Interviewer: The target is a DUF3572 domain-containing protein from Jannaschia, possibly just one domain of it: MTQDHAEVIALGALGWLAEADLLDTFMSATGAERDAIRAAAESPEFLGAVLDFALMDDTWVRGICDAQNLSYDSLLRARAALPGGDLPHWT

The starting binder is a nanobody, numbered sequentially along its chain: QVQLQESGGGLVQPGGSLRLSCAASGSIISISLVGWYRQAPGKQREPVAISKSETITVYAEPVKGRFTISRDNAQNKVYLQMNSLKPEDTAVYYCWLFDPPEFAASWGQGTQVTVSS

Predicted starting complex, target first:
Amino acid sequence: MTQDHAEVIALGALGWLAEADLLDTFMSATGAERDAIRAAAESPEFLGAVLDFALMDDTWVRGICDAQNLSYDSLLRARAALPGGDLPHWT
Amino acid sequence: QVQLQESGGGLVQPGGSLRLSCAASGSIISISLVGWYRQAPGKQREPVAISKSETITVYAEPVKGRFTISRDNAQNKVYLQMNSLKPEDTAVYYCWLFDPPEFAASWGQGTQVTVSS
Repeated sequence: MTQDHAEVIALGALGWLAEADLLDTFMSATGAERDAIRAAAESPEFLGAVLDFALMDDTWVRGICDAQNLSYDSLLRARAALPGGDLPHWT
Repeated sequence: QVQLQESGGGLVQPGGSLRLSCAASGSIISISLVGWYRQAPGKQREPVAISKSETITVYAEPVKGRFTISRDNAQNKVYLQMNSLKPEDTAVYYCWLFDPPEFAASWGQGTQVTVSS
């Protein structure tokens, strides 16, 4: 999976978190500020953090994957293709 | 609540081109993340192209080099220029928008693109 494809998946996850009213929780967990979210979305590092947060809860993972018609494995592969995901965990 | 309406779909021969258009309600495009998804018959919906800002875009691998997303902030529209179309590009194409002030994502109703000889 290319980094560009992984970024697209992560942006979809960010949108899902917004629809699920989880952005306040995300901001508290990561230290991200509301006003900076748009600019931060340009950063592959930030998008990696979005997926790290989403992967903490199986219900969130399922919601994101259903919304984008993705397998769970595709979400893990997307994390691996973003900065900080350089040790893939294949099962 | 942003409403999105796609247009510009149709039937085209392989190697042809189409330009999709997405009109948004309100003057929201300039501050939003915007993009295109597609869903082929019997397949999952997949991302195609996302404009993260006026200058930063990302593309899915199958369309890279053939498709170009662009914005028109003055008309509050998003476009997808699709060149060198292939039968595997046949799908319903959906406009997508993420509105940071409202923390809300919106979807269009879709426009059919068919690539067939």

Where do they meet?

Designer: On a mostly helical face. The binder's CDR2 lies against target Asp4, Glu7, Val8, Leu11 and Glu42, while CDR3 covers target Gly15, Ala18, Glu19, Leu23, Met27, Arg34 and Arg38. All structures and outcomes here are computed, not measured, and each binding change reflects how a prediction model judges that mutant's interface. We compare every mutant with the incumbent, the best design so far.

Interviewer: What does Tyr59→Phe/Phe98→Gly do to the binder?

Designer: Tyr59 in CDR2 grazes target Asp4 and His5, and Phe98 in CDR3 rests on target Gly15 and Ala18. The mutant is predicted to bind worse, with no reliable placement. Glycine probably leaves those small residues uncovered, though either mutation could be responsible.

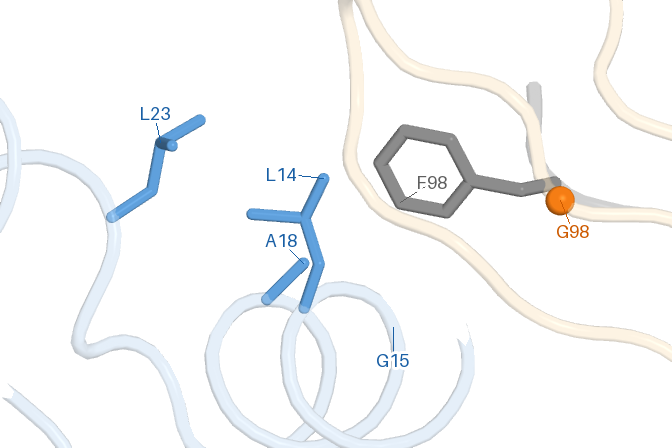
Phe98→Gly near target Gly15 and Ala18, with the old side chain gray, the new orange and target residues blue. These views use one predicted model apiece and draw its polar contacts as dashes; the text counts only contacts that most of the models share.

Interviewer: And Phe103→Leu?

Designer: This CDR3 ring lies against target Leu23, Met27 and Arg34. The modelled interface holds level. Leucine keeps those partners and adds target Ile37, suggesting that a nonaromatic hydrophobe suffices.

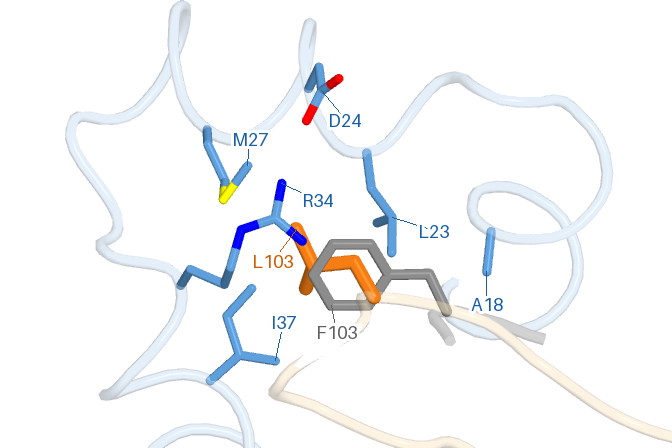
Phe103→Leu among target Leu23, Met27, Arg34 and Ile37.

Interviewer: What about Ser30→Thr/Leu33→Ile in CDR1?

Designer: Both brush target Arg38, and Leu33 also skims target Leu11 and Ala41. Predicted binding is about the same. Thr30 has no lasting contact, Ile33 only grazes target Leu11, and binder Ile31 loses its backbone hydrogen bond to target Arg38, so that bond seems dispensable.

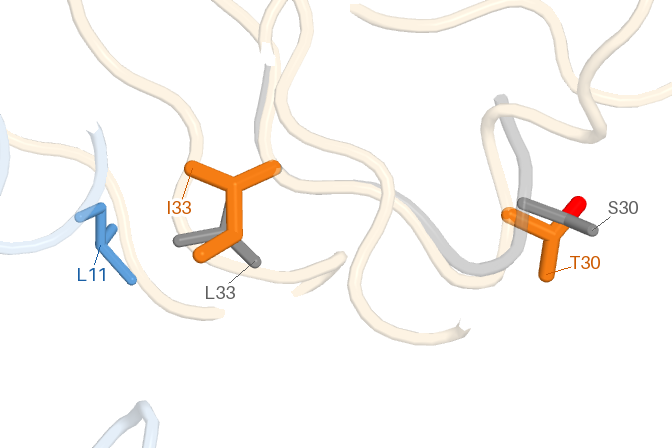
Ser30→Thr/Leu33→Ile with target Leu11, the old binder overlaid on the new pose.

Interviewer: Suppose that position gets a ring, Leu33→Phe?

Designer: Leucine's contacts with target Leu11, Arg38 and Ala41 are faint. The complex is predicted to be about as stable as before. Phenylalanine sits more firmly on target Leu11 and Ala41, so added contact alone need not help.

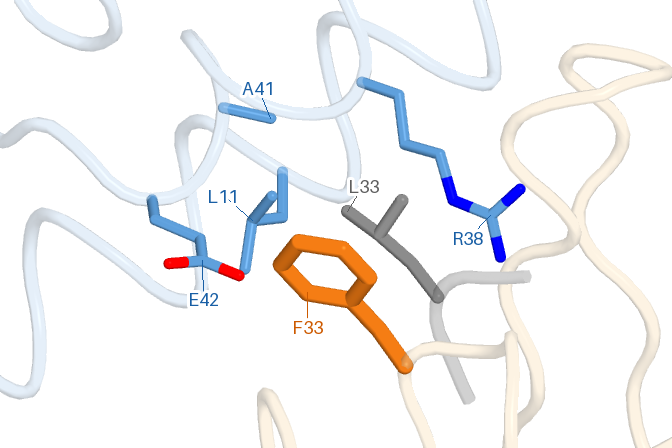
Leu33→Phe beside target Leu11, Arg38, Ala41 and Glu42.

Interviewer: How does Ser53→Asn/Val58→His fare?

Designer: In CDR2, Ser53 hydrogen-bonds to target Glu42, and Val58 nestles against target Asp4, Glu7 and Val8. The modelled interface deteriorates, leaving the pose uncertain. Histidine may be too bulky for valine's place, but the two effects can't be separated.

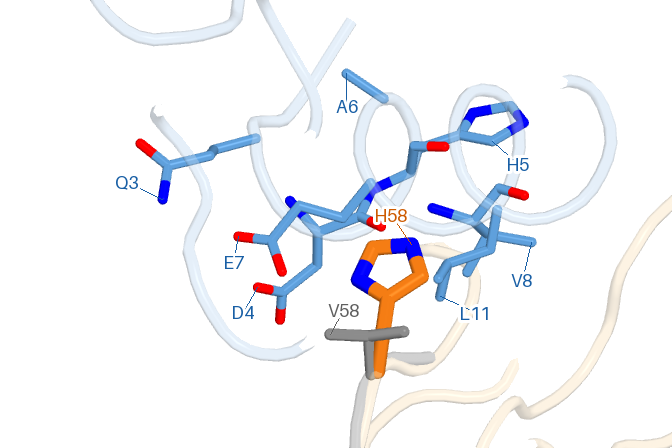
Val58→His near target Asp4, Glu7 and Val8, the mutant overlaid on the earlier pose.

Interviewer: And Ser32→Met/Lys52→Arg?

Designer: Ser32 in CDR1 just reaches target Arg38. Lys52 in CDR2 forms a salt bridge with target Glu7, lies along target Leu11 and hydrogen-bonds to the backbone of target Ala41 and Glu42. The pair is predicted to destabilize the complex, and no dependable pose emerges. Arginine keeps the charge, but its broad tip may fit poorly; methionine could also contribute.

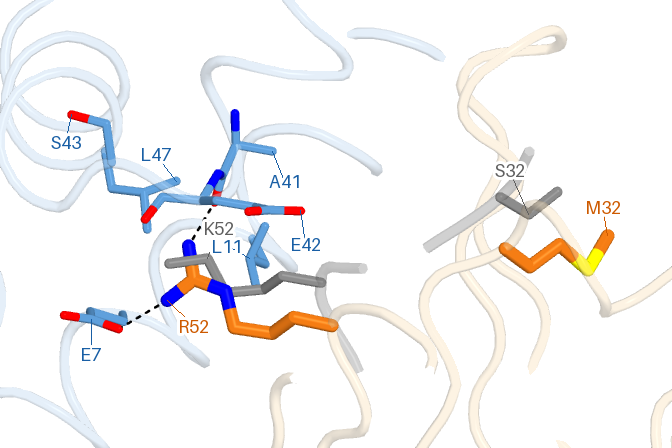
Ser32→Met/Lys52→Arg with target Glu7, Leu11, Ala41 and Glu42.

Interviewer: What happens with Trp96→Glu?

Designer: Trp96, at the base of CDR3, has no persistent target contact. The mutant is predicted to bind worse, without a clear placement. Contacts don't explain this; perhaps the ring supports the loop.

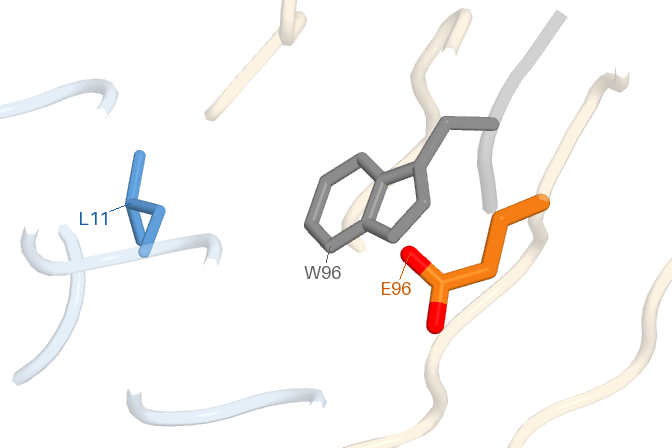
Trp96→Glu with target Leu11.

Interviewer: What about Lys52→Arg/Ile56→Phe?

Designer: Lys52 links target Glu7 with the backbone around target Glu42, and Ile56, also in CDR2, leans on that same Glu42. The modelled interface deteriorates and the pose is unresolved. Two mutants now implicate arginine, although neither isolates it.

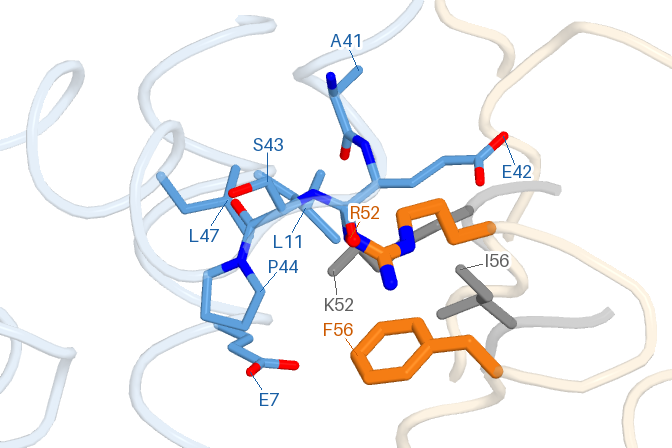
Lys52→Arg/Ile56→Phe around target Glu7, Leu11 and Glu42.

Interviewer: And Ala104→Leu?

Designer: This CDR3 alanine makes no consistent target contact. Predicted binding is essentially unchanged. Leucine only skims target Glu19, probably too peripherally to matter, while binder Tyr37 and Pro47 pick up target Val8 and His5, respectively.

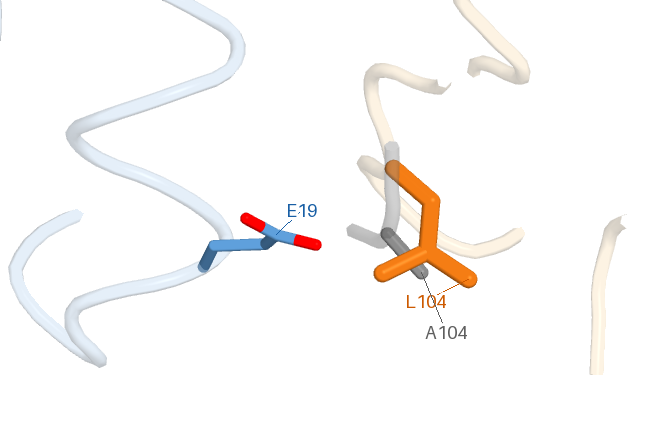
Ala104→Leu beside target Glu19.

Interviewer: What does Lys52→His do by itself?

Designer: It replaces the amine that meets target Glu7 and the target backbone. This is predicted to destabilize the complex, with no trustworthy pose. Histidine is shorter and mostly neutral, so it probably cannot make the same links.

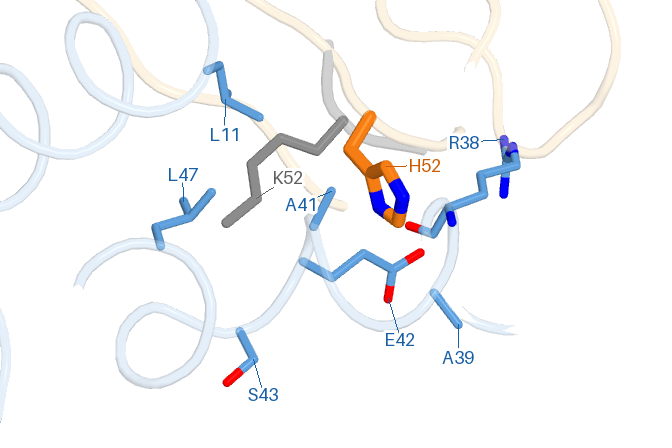
Lys52→His near target Leu11, Ala41 and Glu42, the mutant overlaid on the earlier pose.

Interviewer: How about Ala105→Val?

Designer: Ala105 in CDR3 touches target Glu19. The mutant is predicted to bind far better and becomes the incumbent. Valine also reaches target Gly15, plausibly filling the space a glycine leaves on a helix. Elsewhere, binder Leu33 meets target Ala41, binder Ala60 meets target His5, and the backbone of binder Tyr59 hydrogen-bonds to target Asp4, suggesting that the whole nanobody seats more snugly.

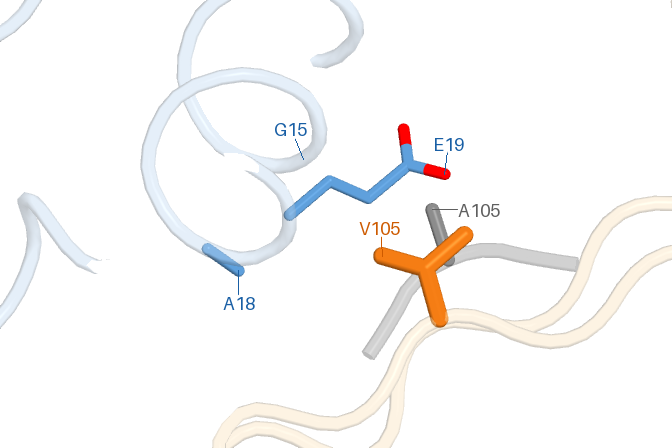
Ala105→Val with target Gly15, Ala18 and Glu19.

Interviewer: What about Pro100→Phe/Pro101→Gly in CDR3?

Designer: In the incumbent, Pro100 contacts target Ile37 and Arg38, and the backbone of Pro101 hydrogen-bonds to target Arg34. The modelled interface improves, so both mutations carry forward. Phe100 extends to target Ala41, which binder Leu33 releases, and Gly101 keeps the hydrogen bond. The ring may cover more nonpolar surface while glycine lets the loop adjust, but the credit belongs to the pair.

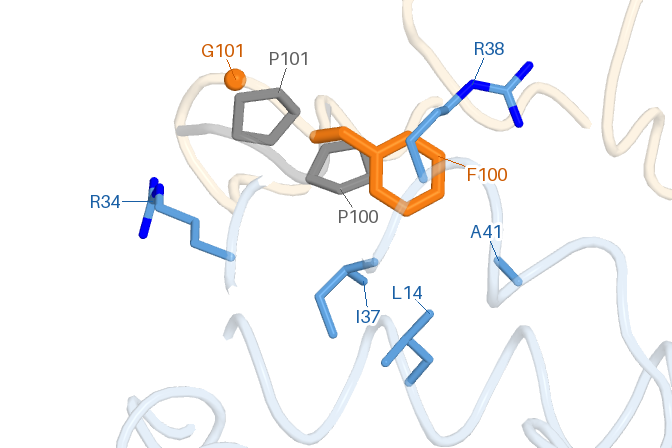
Pro100→Phe/Pro101→Gly against target Arg34, Ile37, Arg38 and Ala41.

Interviewer: And Lys52→Met?

Designer: Lysine still pairs with target Glu7, bonds to the backbone of target Glu42 and lies along target Leu11. The mutant is predicted to bind worse. Methionine preserves the packing but loses both polar links, despite a new hydrogen bond from binder Glu61 to target Thr2. Taken with histidine and arginine, this suggests the site wants both lysine's charge and its shape.

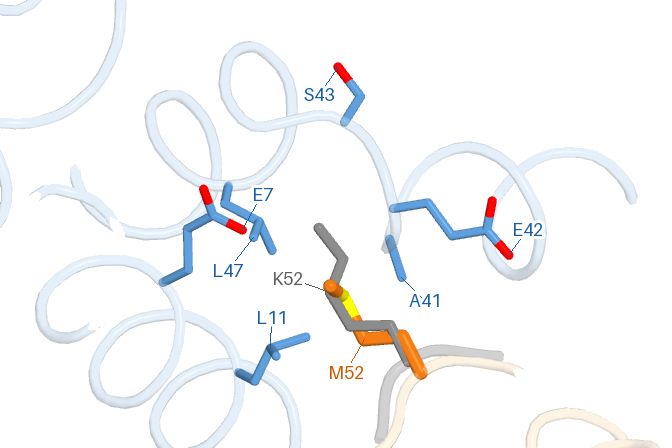
Lys52→Met among target Glu7, Leu11 and Glu42.

Interviewer: What does Val58→Trp do?

Designer: Valine fits against target Asp4, Glu7 and Val8. The modelled interface deteriorates sharply. Tryptophan instead contacts and hydrogen-bonds to target His5, and the pose shifts. In the binder framework, Gln44 and Arg45 let go of target Asn69, Glu46 takes it up, and Pro47 leaves target Val8. The ring probably cannot fit, echoing the histidine mutant.

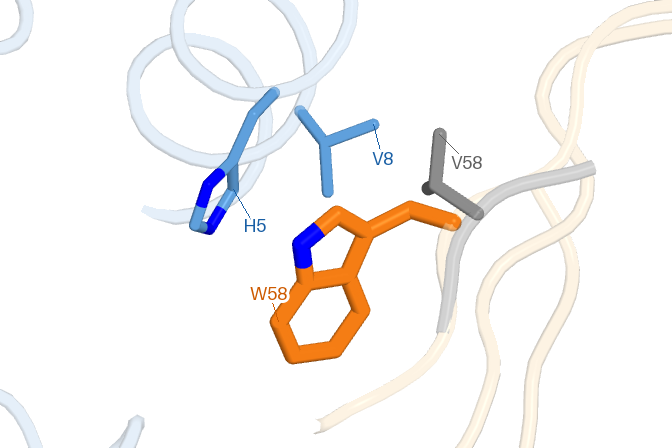
Val58→Trp with target His5 and Val8, the old binder overlaid on the new pose.

Interviewer: And Tyr59→Phe/Gly101→Glu?

Designer: Both use their backbones for hydrogen bonds, Tyr59 to target Asp4 and Gly101 to target Arg34. Predicted binding stays comparable. Both bonds survive, presumably because neither needs a particular side chain, though binder Ile50 loses target Val8 and binder Ile56 loses target Glu42. That tolerance points toward Phe98→Gly as the earlier liability, albeit in a different background.

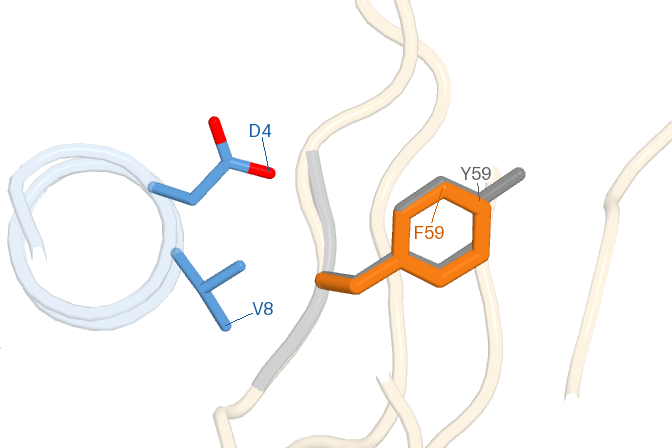
Tyr59→Phe beside target Asp4 and Val8.

Interviewer: How does Ser53→Tyr/Phe100→Arg turn out?

Designer: Ser53 now only brushes target Glu42, while Phe100 covers target Ile37, Arg38 and Ala41. The pair is predicted to destabilize the complex severely. The binder adopts a different pose, with Tyr53 hydrogen-bonded to target Glu42 and Arg100 just grazing target Arg38 and Glu42. Lost hydrophobic cover and repulsion from target Arg38 are plausible causes, though tyrosine's bulk may matter too.

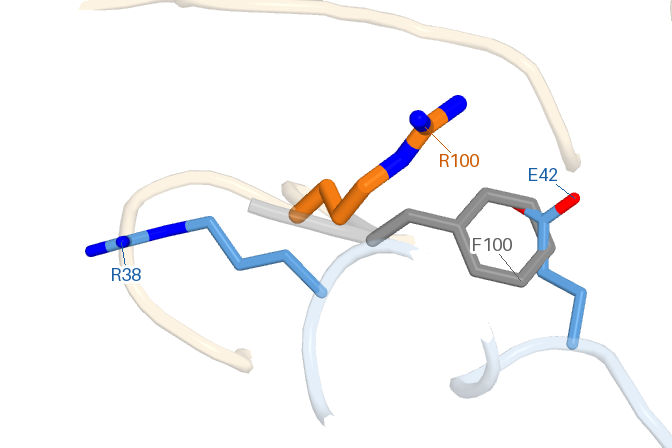
Phe100→Arg near target Arg38 and Glu42, the old binder overlaid on the new pose.

Interviewer: What about Tyr59→Trp/Phe98→Leu?

Designer: Tyr59 has its backbone bond to target Asp4, and Phe98 spans target Gly15, Ala18 and Leu23. This mutant is predicted to bind worse. Trp59 loses the bond, Leu98 contacts only target Leu14, and binder Phe100 slips off target Ala41. A flat ring probably covers that shallow patch better than leucine, but position 98 never changes alone.

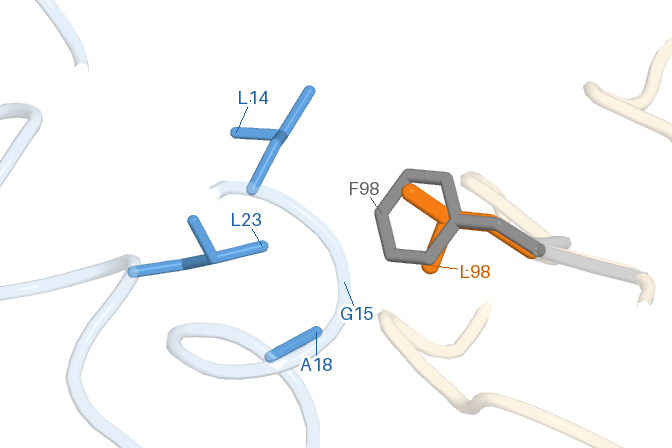
Phe98→Leu with target Leu14, Gly15, Ala18 and Leu23.

Interviewer: And Ser53→Pro/Phe103→Leu?

Designer: Ser53 lightly touches target Glu42, and Phe103 lies against target Leu23, Met27, Arg34 and Ile37. The pair is predicted to stabilize the complex and becomes the incumbent. Pro53 presses against target Glu42, which gains hydrogen bonds from the backbones of binder Glu54 and Thr55 but loses binder Ile56. Leu103 keeps only target Leu23 and Arg34. Proline may hold the CDR2 turn in a suitable shape; leucine alone makes little difference in the starting design, but its share here is unknown.

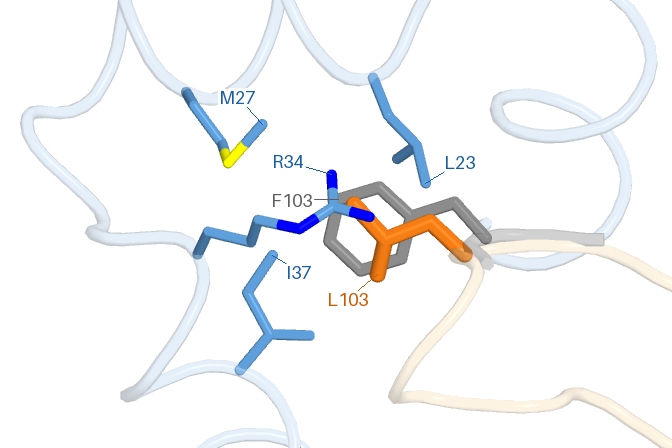
Phe103→Leu among target Leu23, Met27, Arg34 and Ile37.

Interviewer: Which design comes out best overall?

Designer: That one, carrying Ser53→Pro/Pro100→Phe/Pro101→Gly/Phe103→Leu/Ala105→Val. It is predicted to bind far better than the start, with a confidently modelled interface: QVQLQESGGGLVQPGGSLRLSCAASGSIISISLVGWYRQAPGKQREPVAISKPETITVYAEPVKGRFTISRDNAQNKVYLQMNSLKPEDTAVYYCWLFDFGELAVSWGQGTQVTVSS

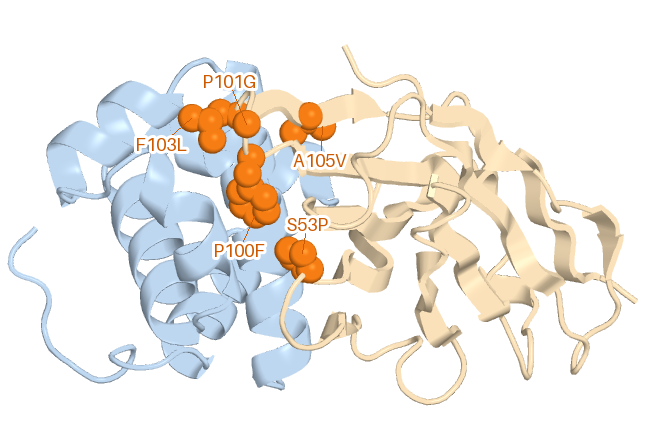
The final complex, target pale blue and binder pale orange, with side chains that differ from the start as orange spheres.

Interviewer: So what does this target want from a binder?

Designer: In CDR2, the predictions favor Lys52 reaching target Glu7 and the backbone of target Glu42, a compact Val58 against target Val8, and a Pro53 turn offering backbone hydrogen bonds to target Glu42. In CDR3 they favor hydrophobic cover: Val105 over target Gly15, the clearest single gain, Phe98 across target Gly15 and Ala18, Phe100 on target Ile37, Arg38 and Ala41, and leucine or phenylalanine at 103 beside target Leu23. Binder positions 33, 101 and 104 appear tolerant.

They argue against replacing binder Lys52, putting bulky rings at 58 or swapping Trp96 for an acid. On the weaker evidence of paired mutations, they also disfavor shrinking binder Phe98 or placing a positive charge at 100, next to target Arg38.